# Nanobody designs against a Methanocella universal stress protein

A leucine on the face of a helix, with an arginine and a lysine nearby, marks this site on the Methanocella universal stress protein UspA. The binder is a 118-residue nanobody, numbered sequentially rather than by an antibody scheme. All structures and binding effects here are computed, and experiments might show otherwise.

Target sequence: MKVLLATDGMPHTERAVDYAIDHASRYKAELFVVYVLSPDREQRTAWAEGKRTVQAIKLKALSQEVGVTTMLEAGDPAESILRAADKICADFIILGASGRHEGGRRPLGSVSGKVARDAGCSIMIIR

Starting nanobody: EVQLVESGGGLVQPGGSLRLSCAASGYTLSTFVTGWYRQAPGKGREFVAAIYRDGDTYYADSVKGRFTISRDNSKNTVYLQMNSLRAEDTAVYYCAAFNLGGISRSYWGQGTQVTVSS

Backbone model:
Amino acid sequence: MKVLLATDGMPHTERAVDYAIDHASRYKAELFVVYVLSPDREQRTAWAEGKRTVQAIKLKALSQEVGVTTMLEAGDPAESILRAADKICADFIILGASGRHEGGRRPLGSVSGKVARDAGCSIMIIR
Amino acid sequence: EVQLVESGGGLVQPGGSLRLSCAASGYTLSTFVTGWYRQAPGKGREFVAAIYRDGDTYYADSVKGRFTISRDNSKNTVYLQMNSLRAEDTAVYYCAAFNLGGISRSYWGQGTQVTVSS
Repeated sequence: MKVLLATDGMPHTERAVDYAIDHASRYKAELFVVYVLSPDREQRTAWAEGKRTVQAIKLKALSQEVGVTTMLEAGDPAESILRAADKICADFIILGASGRHEGGRRPLGSVSGKVARDAGCSIMIIR
Repeated sequence: EVQLVESGGGLVQPGGSLRLSCAASGYTLSTFVTGWYRQAPGKGREFVAAIYRDGDTYYADSVKGRFTISRDNSKNTVYLQMNSLRAEDTAVYYCAAFNLGGISRSYWGQGTQVTVSS
């Protein structure tokens, strides 16, 4: 069973990170992490931030002896997540919900919404 | 043979301080990422702090501002300075060294008990 965790390294995704590690430990799943590089940053800075973020996830995963395969991708976040899921033949996608939507409800963010609509596998959105 | 030996654990009152040490033999600590992990009774092991090969540090949110990890390469030793200790910091603390790239070995110490109690 292959599980893909998508993260941008922001605080709103930390619960998704913790859930993915616990899930992989409980179910003996292979955990893959995709970090989509920000196009707003200088490329060297974006790579450094991404590398450190996935290293931190590896450090957390070691507490439960969960191995992590990491991917740093560039481009549109939703498209990059869907492409990464296809590349590894993911059985399951875990991602965080954005809390920045107007209208008073807690709807899916634009990235998580598009992934939920277009994914060819099961997804879980962690609020 | 690679060995990590923790020391400095003990009983301390809430608000107190302790300094844990992790002495390495059989390899040079500065060539690995070194971290501290802890396990409270009845709970899973959790990450506490790490120092990367280049000296950059990373902390769990629960200990930021209270704990400081450092390394003394001349003594091949990593330290965890724990200030403002709370009851929830009570745990066995483990030192670990590992390479975060590829398929790599991790090395773990035996643990040292920290108890925060009035």

At the start, the binder's Phe47, Ala50, Tyr52, Phe98 and Leu100 surround target Leu59, and its Tyr37 hydrogen-bonds to that leucine's backbone. Binder Asp54 and Asp56 form salt bridges with target Arg52. Each design is made from the best so far, the incumbent, and compared with it.

1. V33S, D54N, F98D and L100K together are classed as strongly affinity-reducing in the prediction, and no reliable pose emerges. In the starting binder, Val33 grazes target Leu59, Asp54 pairs with Arg52, and the CDR3 residues Phe98 and Leu100 cover Leu59 and its neighbors. Putting charges against that greasy surface is probably costly, though the four edits cannot be separated.

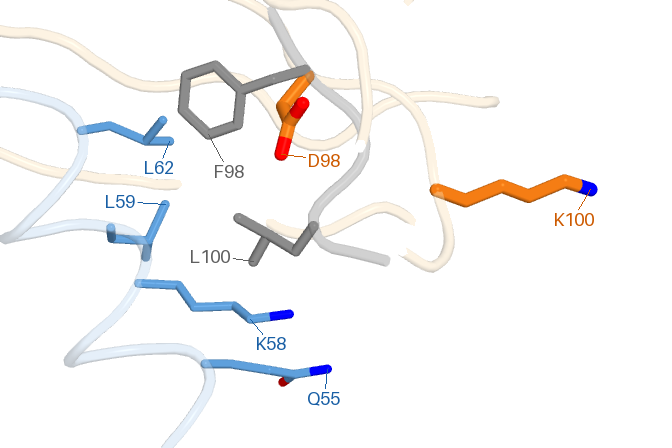
L100K and F98D on the earlier pose near target Gln55, Lys58, Leu59 and Leu62, with old side chains gray, new ones orange and target residues blue. Dashes in these pictures mark polar contacts in a single prediction; only those that persist from model to model count as bonds in the text.

2. The Y52A, G102D form is predicted to perform better than the incumbent and replaces it. In CDR2, Tyr52 lay against target Arg52, Gln55 and Leu59, whereas neither Ala52 nor the new Asp102 holds a steady contact. The salt bridges to target Arg52 go, but binder Tyr58 and the Thr57 backbone now meet that arginine, and framework Arg45 pairs with target Glu65. Removing the ring may let CDR2 settle differently, although neither edit is tested alone.

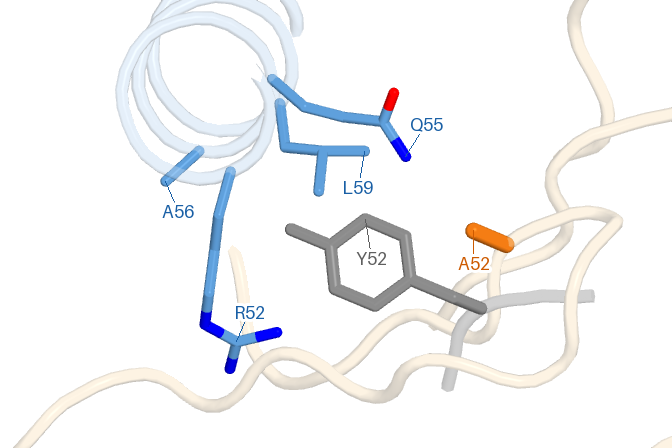
Y52A beside target Arg52, Gln55, Ala56 and Leu59.

3. The Y58K, S106T variant shows greatly reduced binding in the model, with no dependable pose. Binder Tyr58, in CDR2, had spanned target Arg52, Gln55, Ala56 and Leu59, while Ser106 had no steady partner. Lysine gives up the ring and brings positive charge toward the arginine, making it the likelier cause.

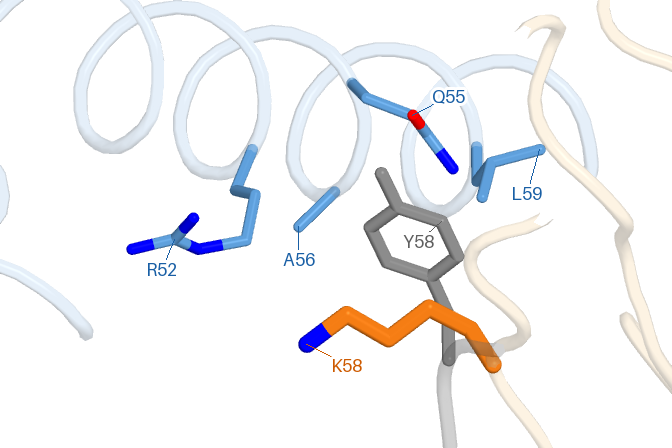
Y58K with target Arg52, Gln55, Ala56 and Leu59.

4. Predicted engagement of the target wanes with Y58T and F98Y. Binder Thr58 reaches only target Leu59, leaving the rest of the tyrosine's patch, while Tyr98 keeps the phenylalanine's contacts with Leu59 and Leu62. The lost coverage points to the shorter side chain at 58, though the added hydroxyl at 98 may contribute.

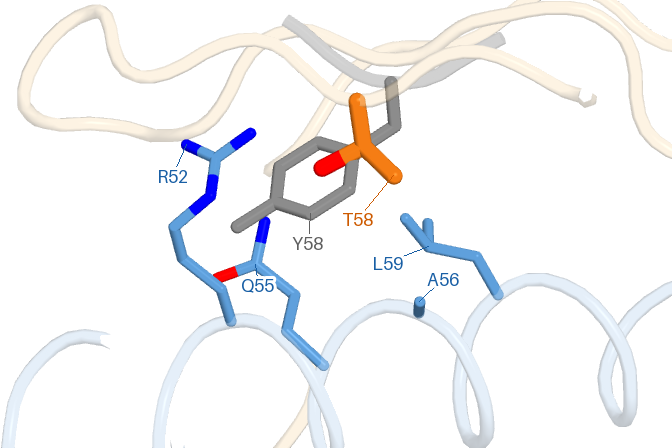
Y58T against target Arg52, Gln55, Ala56 and Leu59.

5. For Y58K with I103W, the computation gives much weaker binding and no convincing pose. The binder loses its ring at 58, and a bulky indole replaces the CDR3 isoleucine that touched target Leu62. Lys58 is common to this design and design 3, which strengthens the case against it and leaves the tryptophan's effect unknown.

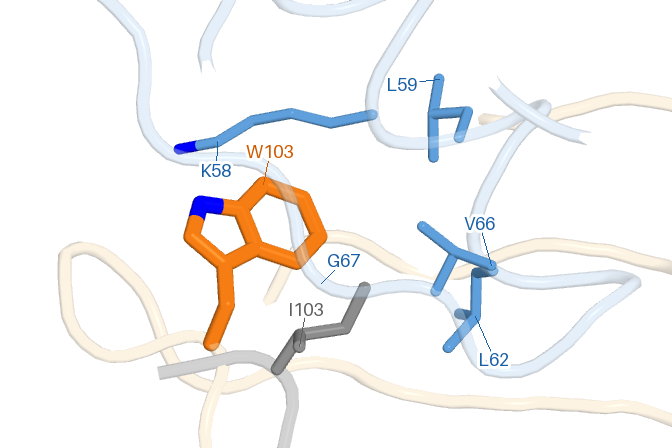
I103W on the earlier pose, near target Lys58, Leu59, Leu62, Val66 and Gly67.

6. Y58F is classed as affinity-enhancing in the prediction and becomes the incumbent. Phenylalanine covers the same target residues as tyrosine: Arg52, Gln55, Ala56 and Leu59. Binder Asp56 regains its salt bridge to Arg52, and Ile103 extends to target Glu65 and Val66. Only a hydroxyl has gone, so the patch appears to prefer a plain ring, perhaps because it is cheaper to bury.

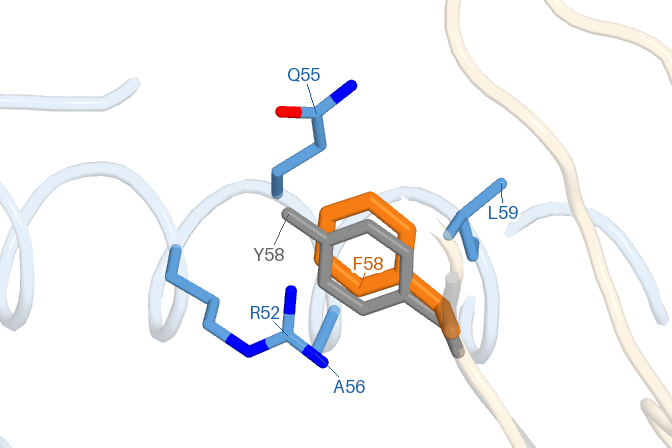
Y58F beside target Arg52, Gln55, Ala56 and Leu59.

7. The V33T, F98I form is expected to outperform the incumbent, and both edits are kept. In CDR1, Thr33 only brushes target Leu59, as valine did, and binder Ile98 takes over the packing on Leu59 and Leu62. Binder Leu100 recovers a backbone hydrogen bond to target Lys58. A smaller hydrophobe at 98 may seat CDR3 better, but the credit belongs to the pair.

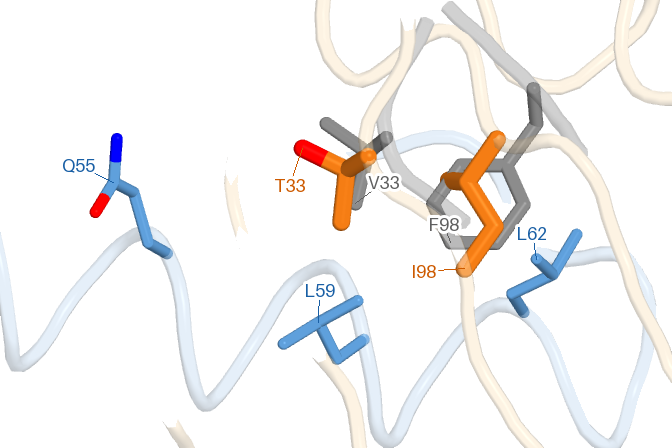
F98I and V33T with target Gln55, Leu59 and Leu62.

8. The F58Y, I103G variant shows reduced predicted binding. The pose shifts, and binder Tyr58 leaves target Arg52 and Ala56 to lie on Gln55, Lys58, Leu59 and Leu62. Gly103 gives up the isoleucine's contacts with target Leu62 and the Glu65 to Gly67 loop, barely reaching Lys28 instead. The binder's Asp56 salt bridge and Leu100 packing on target Lys58 also go. The result agrees with design 6 about the hydroxyl, though the glycine could share responsibility.

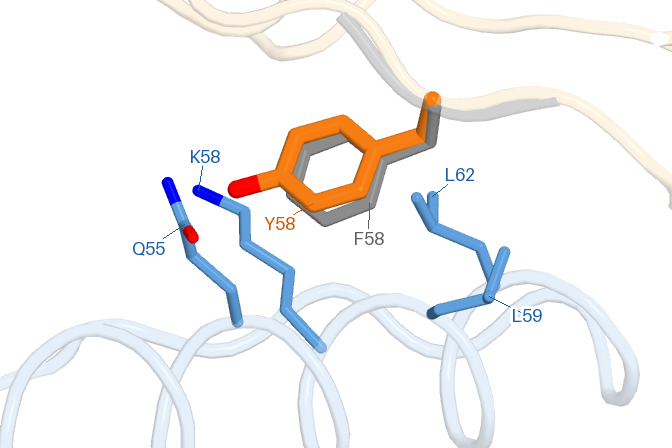
F58Y near target Gln55, Lys58, Leu59 and Leu62, with the old binder laid onto the new pose.

9. With I103G and R105T, modelled engagement persists about unchanged, and the incumbent stays. Binder position 105 has no steady contact before or after, and Gly103 loses all of the isoleucine's packing on the target. That packing seems to be worth little, unless the threonine compensates.

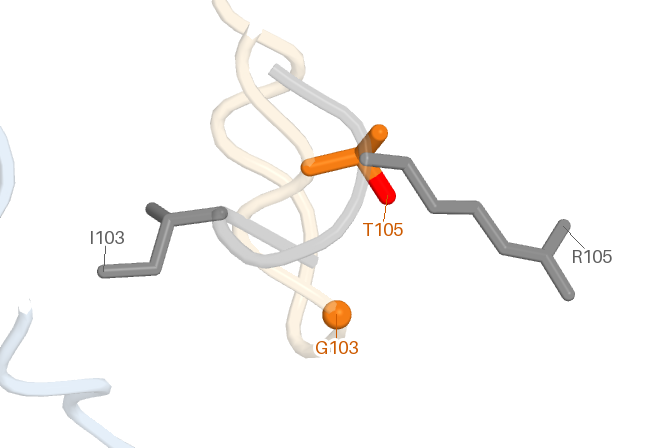
I103G and R105T, with the old binder laid onto the new pose and no target residue close enough to draw.

10. R105T alone leaves computed binding essentially unaltered and is not kept. Neither side chain at this CDR3 position holds on to the target. Compensation in design 9 therefore looks unlikely, and the loss in design 8 more probably comes from the binder's Tyr58.

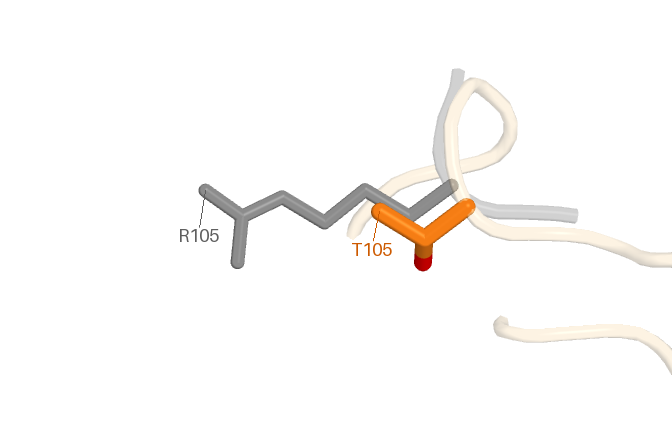
R105T, with no target residue close enough to draw.

11. The combination of F58D, I98Y, L100T and I103F is predicted to be strongly affinity-reducing, and the model finds no trustworthy pose. Binder Phe58, Ile98 and Leu100 all rested on target Leu59, and each becomes more polar, while a ring replaces Ile103 beside the target loop. Disrupting the leucine's hydrophobic cover is a plausible cause, but no single edit can be blamed.

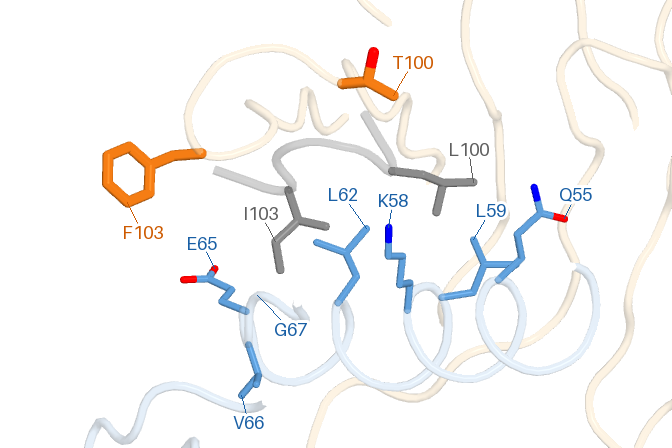
I103F and L100T on the earlier pose, with target Gln55, Lys58, Leu59, Leu62, Glu65, Val66 and Gly67.

12. The F58I form is predicted to perform worse than the incumbent. Isoleucine retains target Gln55, Ala56 and Leu59 but misses Arg52. Hydrophobicity alone appears insufficient here, and the ring's length and flat face probably matter too.

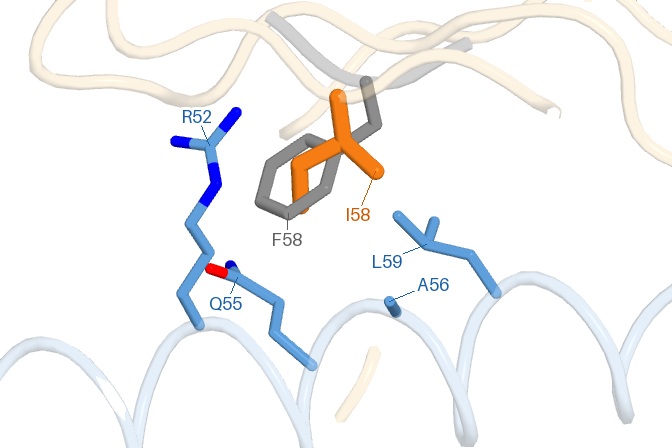
F58I with target Arg52, Gln55, Ala56 and Leu59.

13. The F58V variant shows sharply reduced binding in the model. The binder shifts, and its valine lands on target Lys58, Leu59 and Leu62, away from Arg52, Gln55 and Ala56. Framework Phe47 picks up Leu62, but Tyr37 loses its hydrogen bond to Leu59 and its packing on Ser63, and Ala50 leaves Leu59. The ring at binder position 58 seems to help hold the whole interface in register.

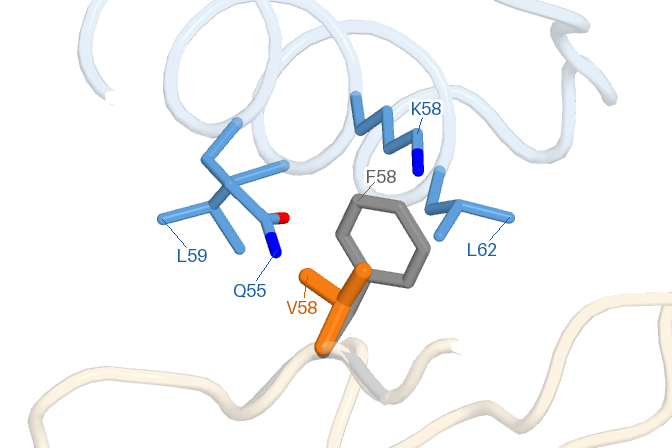
F58V near target Gln55, Lys58, Leu59 and Leu62, with the old binder laid onto the new pose.

14. Predicted engagement falls steeply with F58M and S106M. Binder Met58 reaches target Arg52, Gln55 and Leu59 but not Ala56. Met106 packs on target Leu62, which serine only grazed, while binder Trp108 loses that leucine and Ile103 loses Glu65 and Val66. A flexible chain may be a poor substitute for the ring, or Met106 may crowd CDR3.

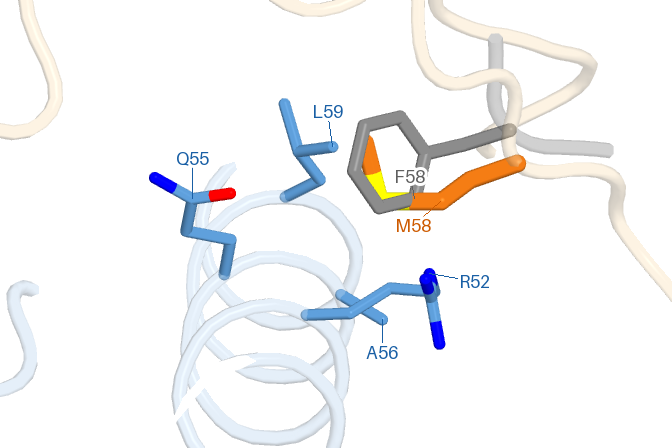
F58M beside target Arg52, Gln55, Ala56 and Leu59.

15. Computed binding for F58R is far weaker, with no reliable pose. This single edit puts a positive charge where the binder's ring lay against target Arg52 and Leu59. Repulsion and lost hydrophobic packing are both likely, as with the lysine designs.

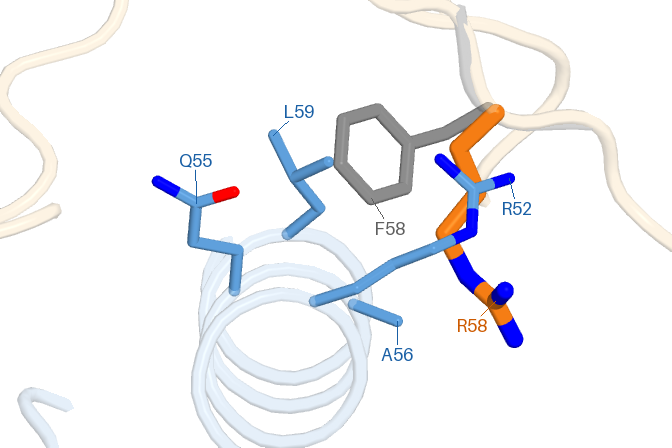
F58R on the earlier pose, with target Arg52, Gln55, Ala56 and Leu59.

16. A52L, T57L, I103G and S106A together are classed as affinity-enhancing in the prediction, and all are kept. In CDR2, Leu52 lightly touches target Gln55 and Leu59, which alanine did not, and Leu57 preserves the backbone hydrogen bond to Arg52. In CDR3, Gly103 trades side-chain packing for backbone hydrogen bonds to target Val68 and Thr69. Binder Ser104 also pairs with the Val68 backbone and packs on target Lys58, Asp102 meets Thr69, and Ala106 packs on Leu62 as Trp108 leaves it. Glycine may let the loop lie along the target's backbone, but it brought no gain in design 9, so any benefit probably depends on the accompanying edits.

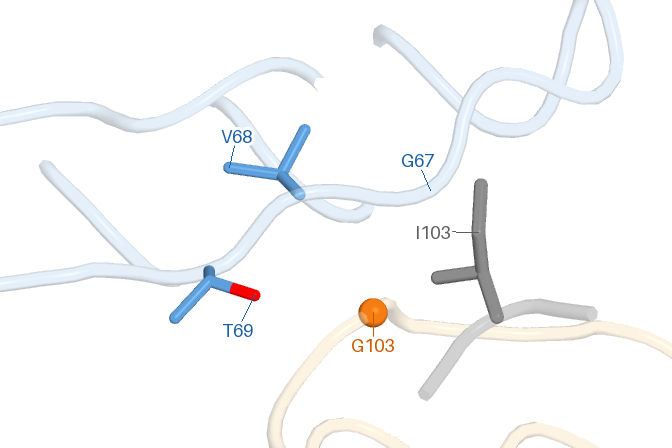
I103G with target Gly67, Val68 and Thr69, the old binder laid onto the new pose.

Design 16 is the best overall, with a confidently modelled interface and far better predicted binding than the start. It carries V33T, Y52L, T57L, Y58F, F98I, G102D, I103G and S106A.

Final nanobody: EVQLVESGGGLVQPGGSLRLSCAASGYTLSTFTTGWYRQAPGKGREFVAAILRDGDLFYADSVKGRFTISRDNSKNTVYLQMNSLRAEDTAVYYCAAINLGDGSRAYWGQGTQVTVSS

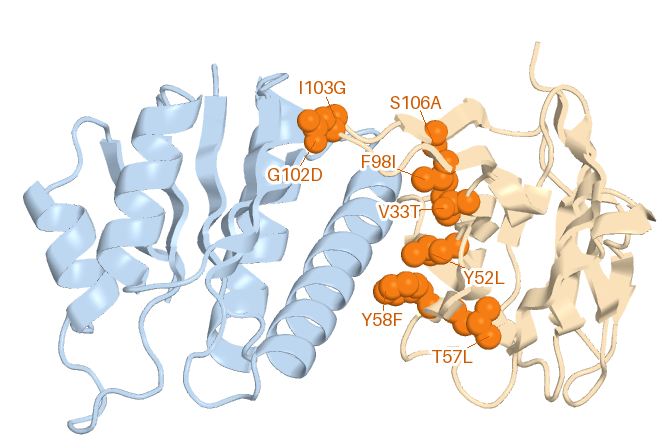
The final complex, with the target pale blue, the binder pale orange and side chains that differ from the start as orange spheres.

The predictions favor a hydrophobic cover over target Leu59 and Leu62, supplied by the binder's Tyr37, Phe47, Ala50, Phe58, Ile98, Leu100 and Ala106. The clearest preference is for phenylalanine at binder position 58, spanning the helix from Arg52 to Leu59. Tyrosine comes second to it, and every design with an aliphatic, small polar or charged residue there fares worse. Designs that put charged or polar residues at both 98 and 100 also do poorly, although always alongside other edits.

Around this core, the favored design pairs binder Asp56 with target Arg52 and binder Arg45 with target Glu65. With glycine at 103 and alanine at 106, its CDR3 hydrogen-bonds to target Val68 and Thr69, while position 105 accepts arginine or threonine. Above all, the predictions argue against losing the ring at 58 or putting a charge in its place.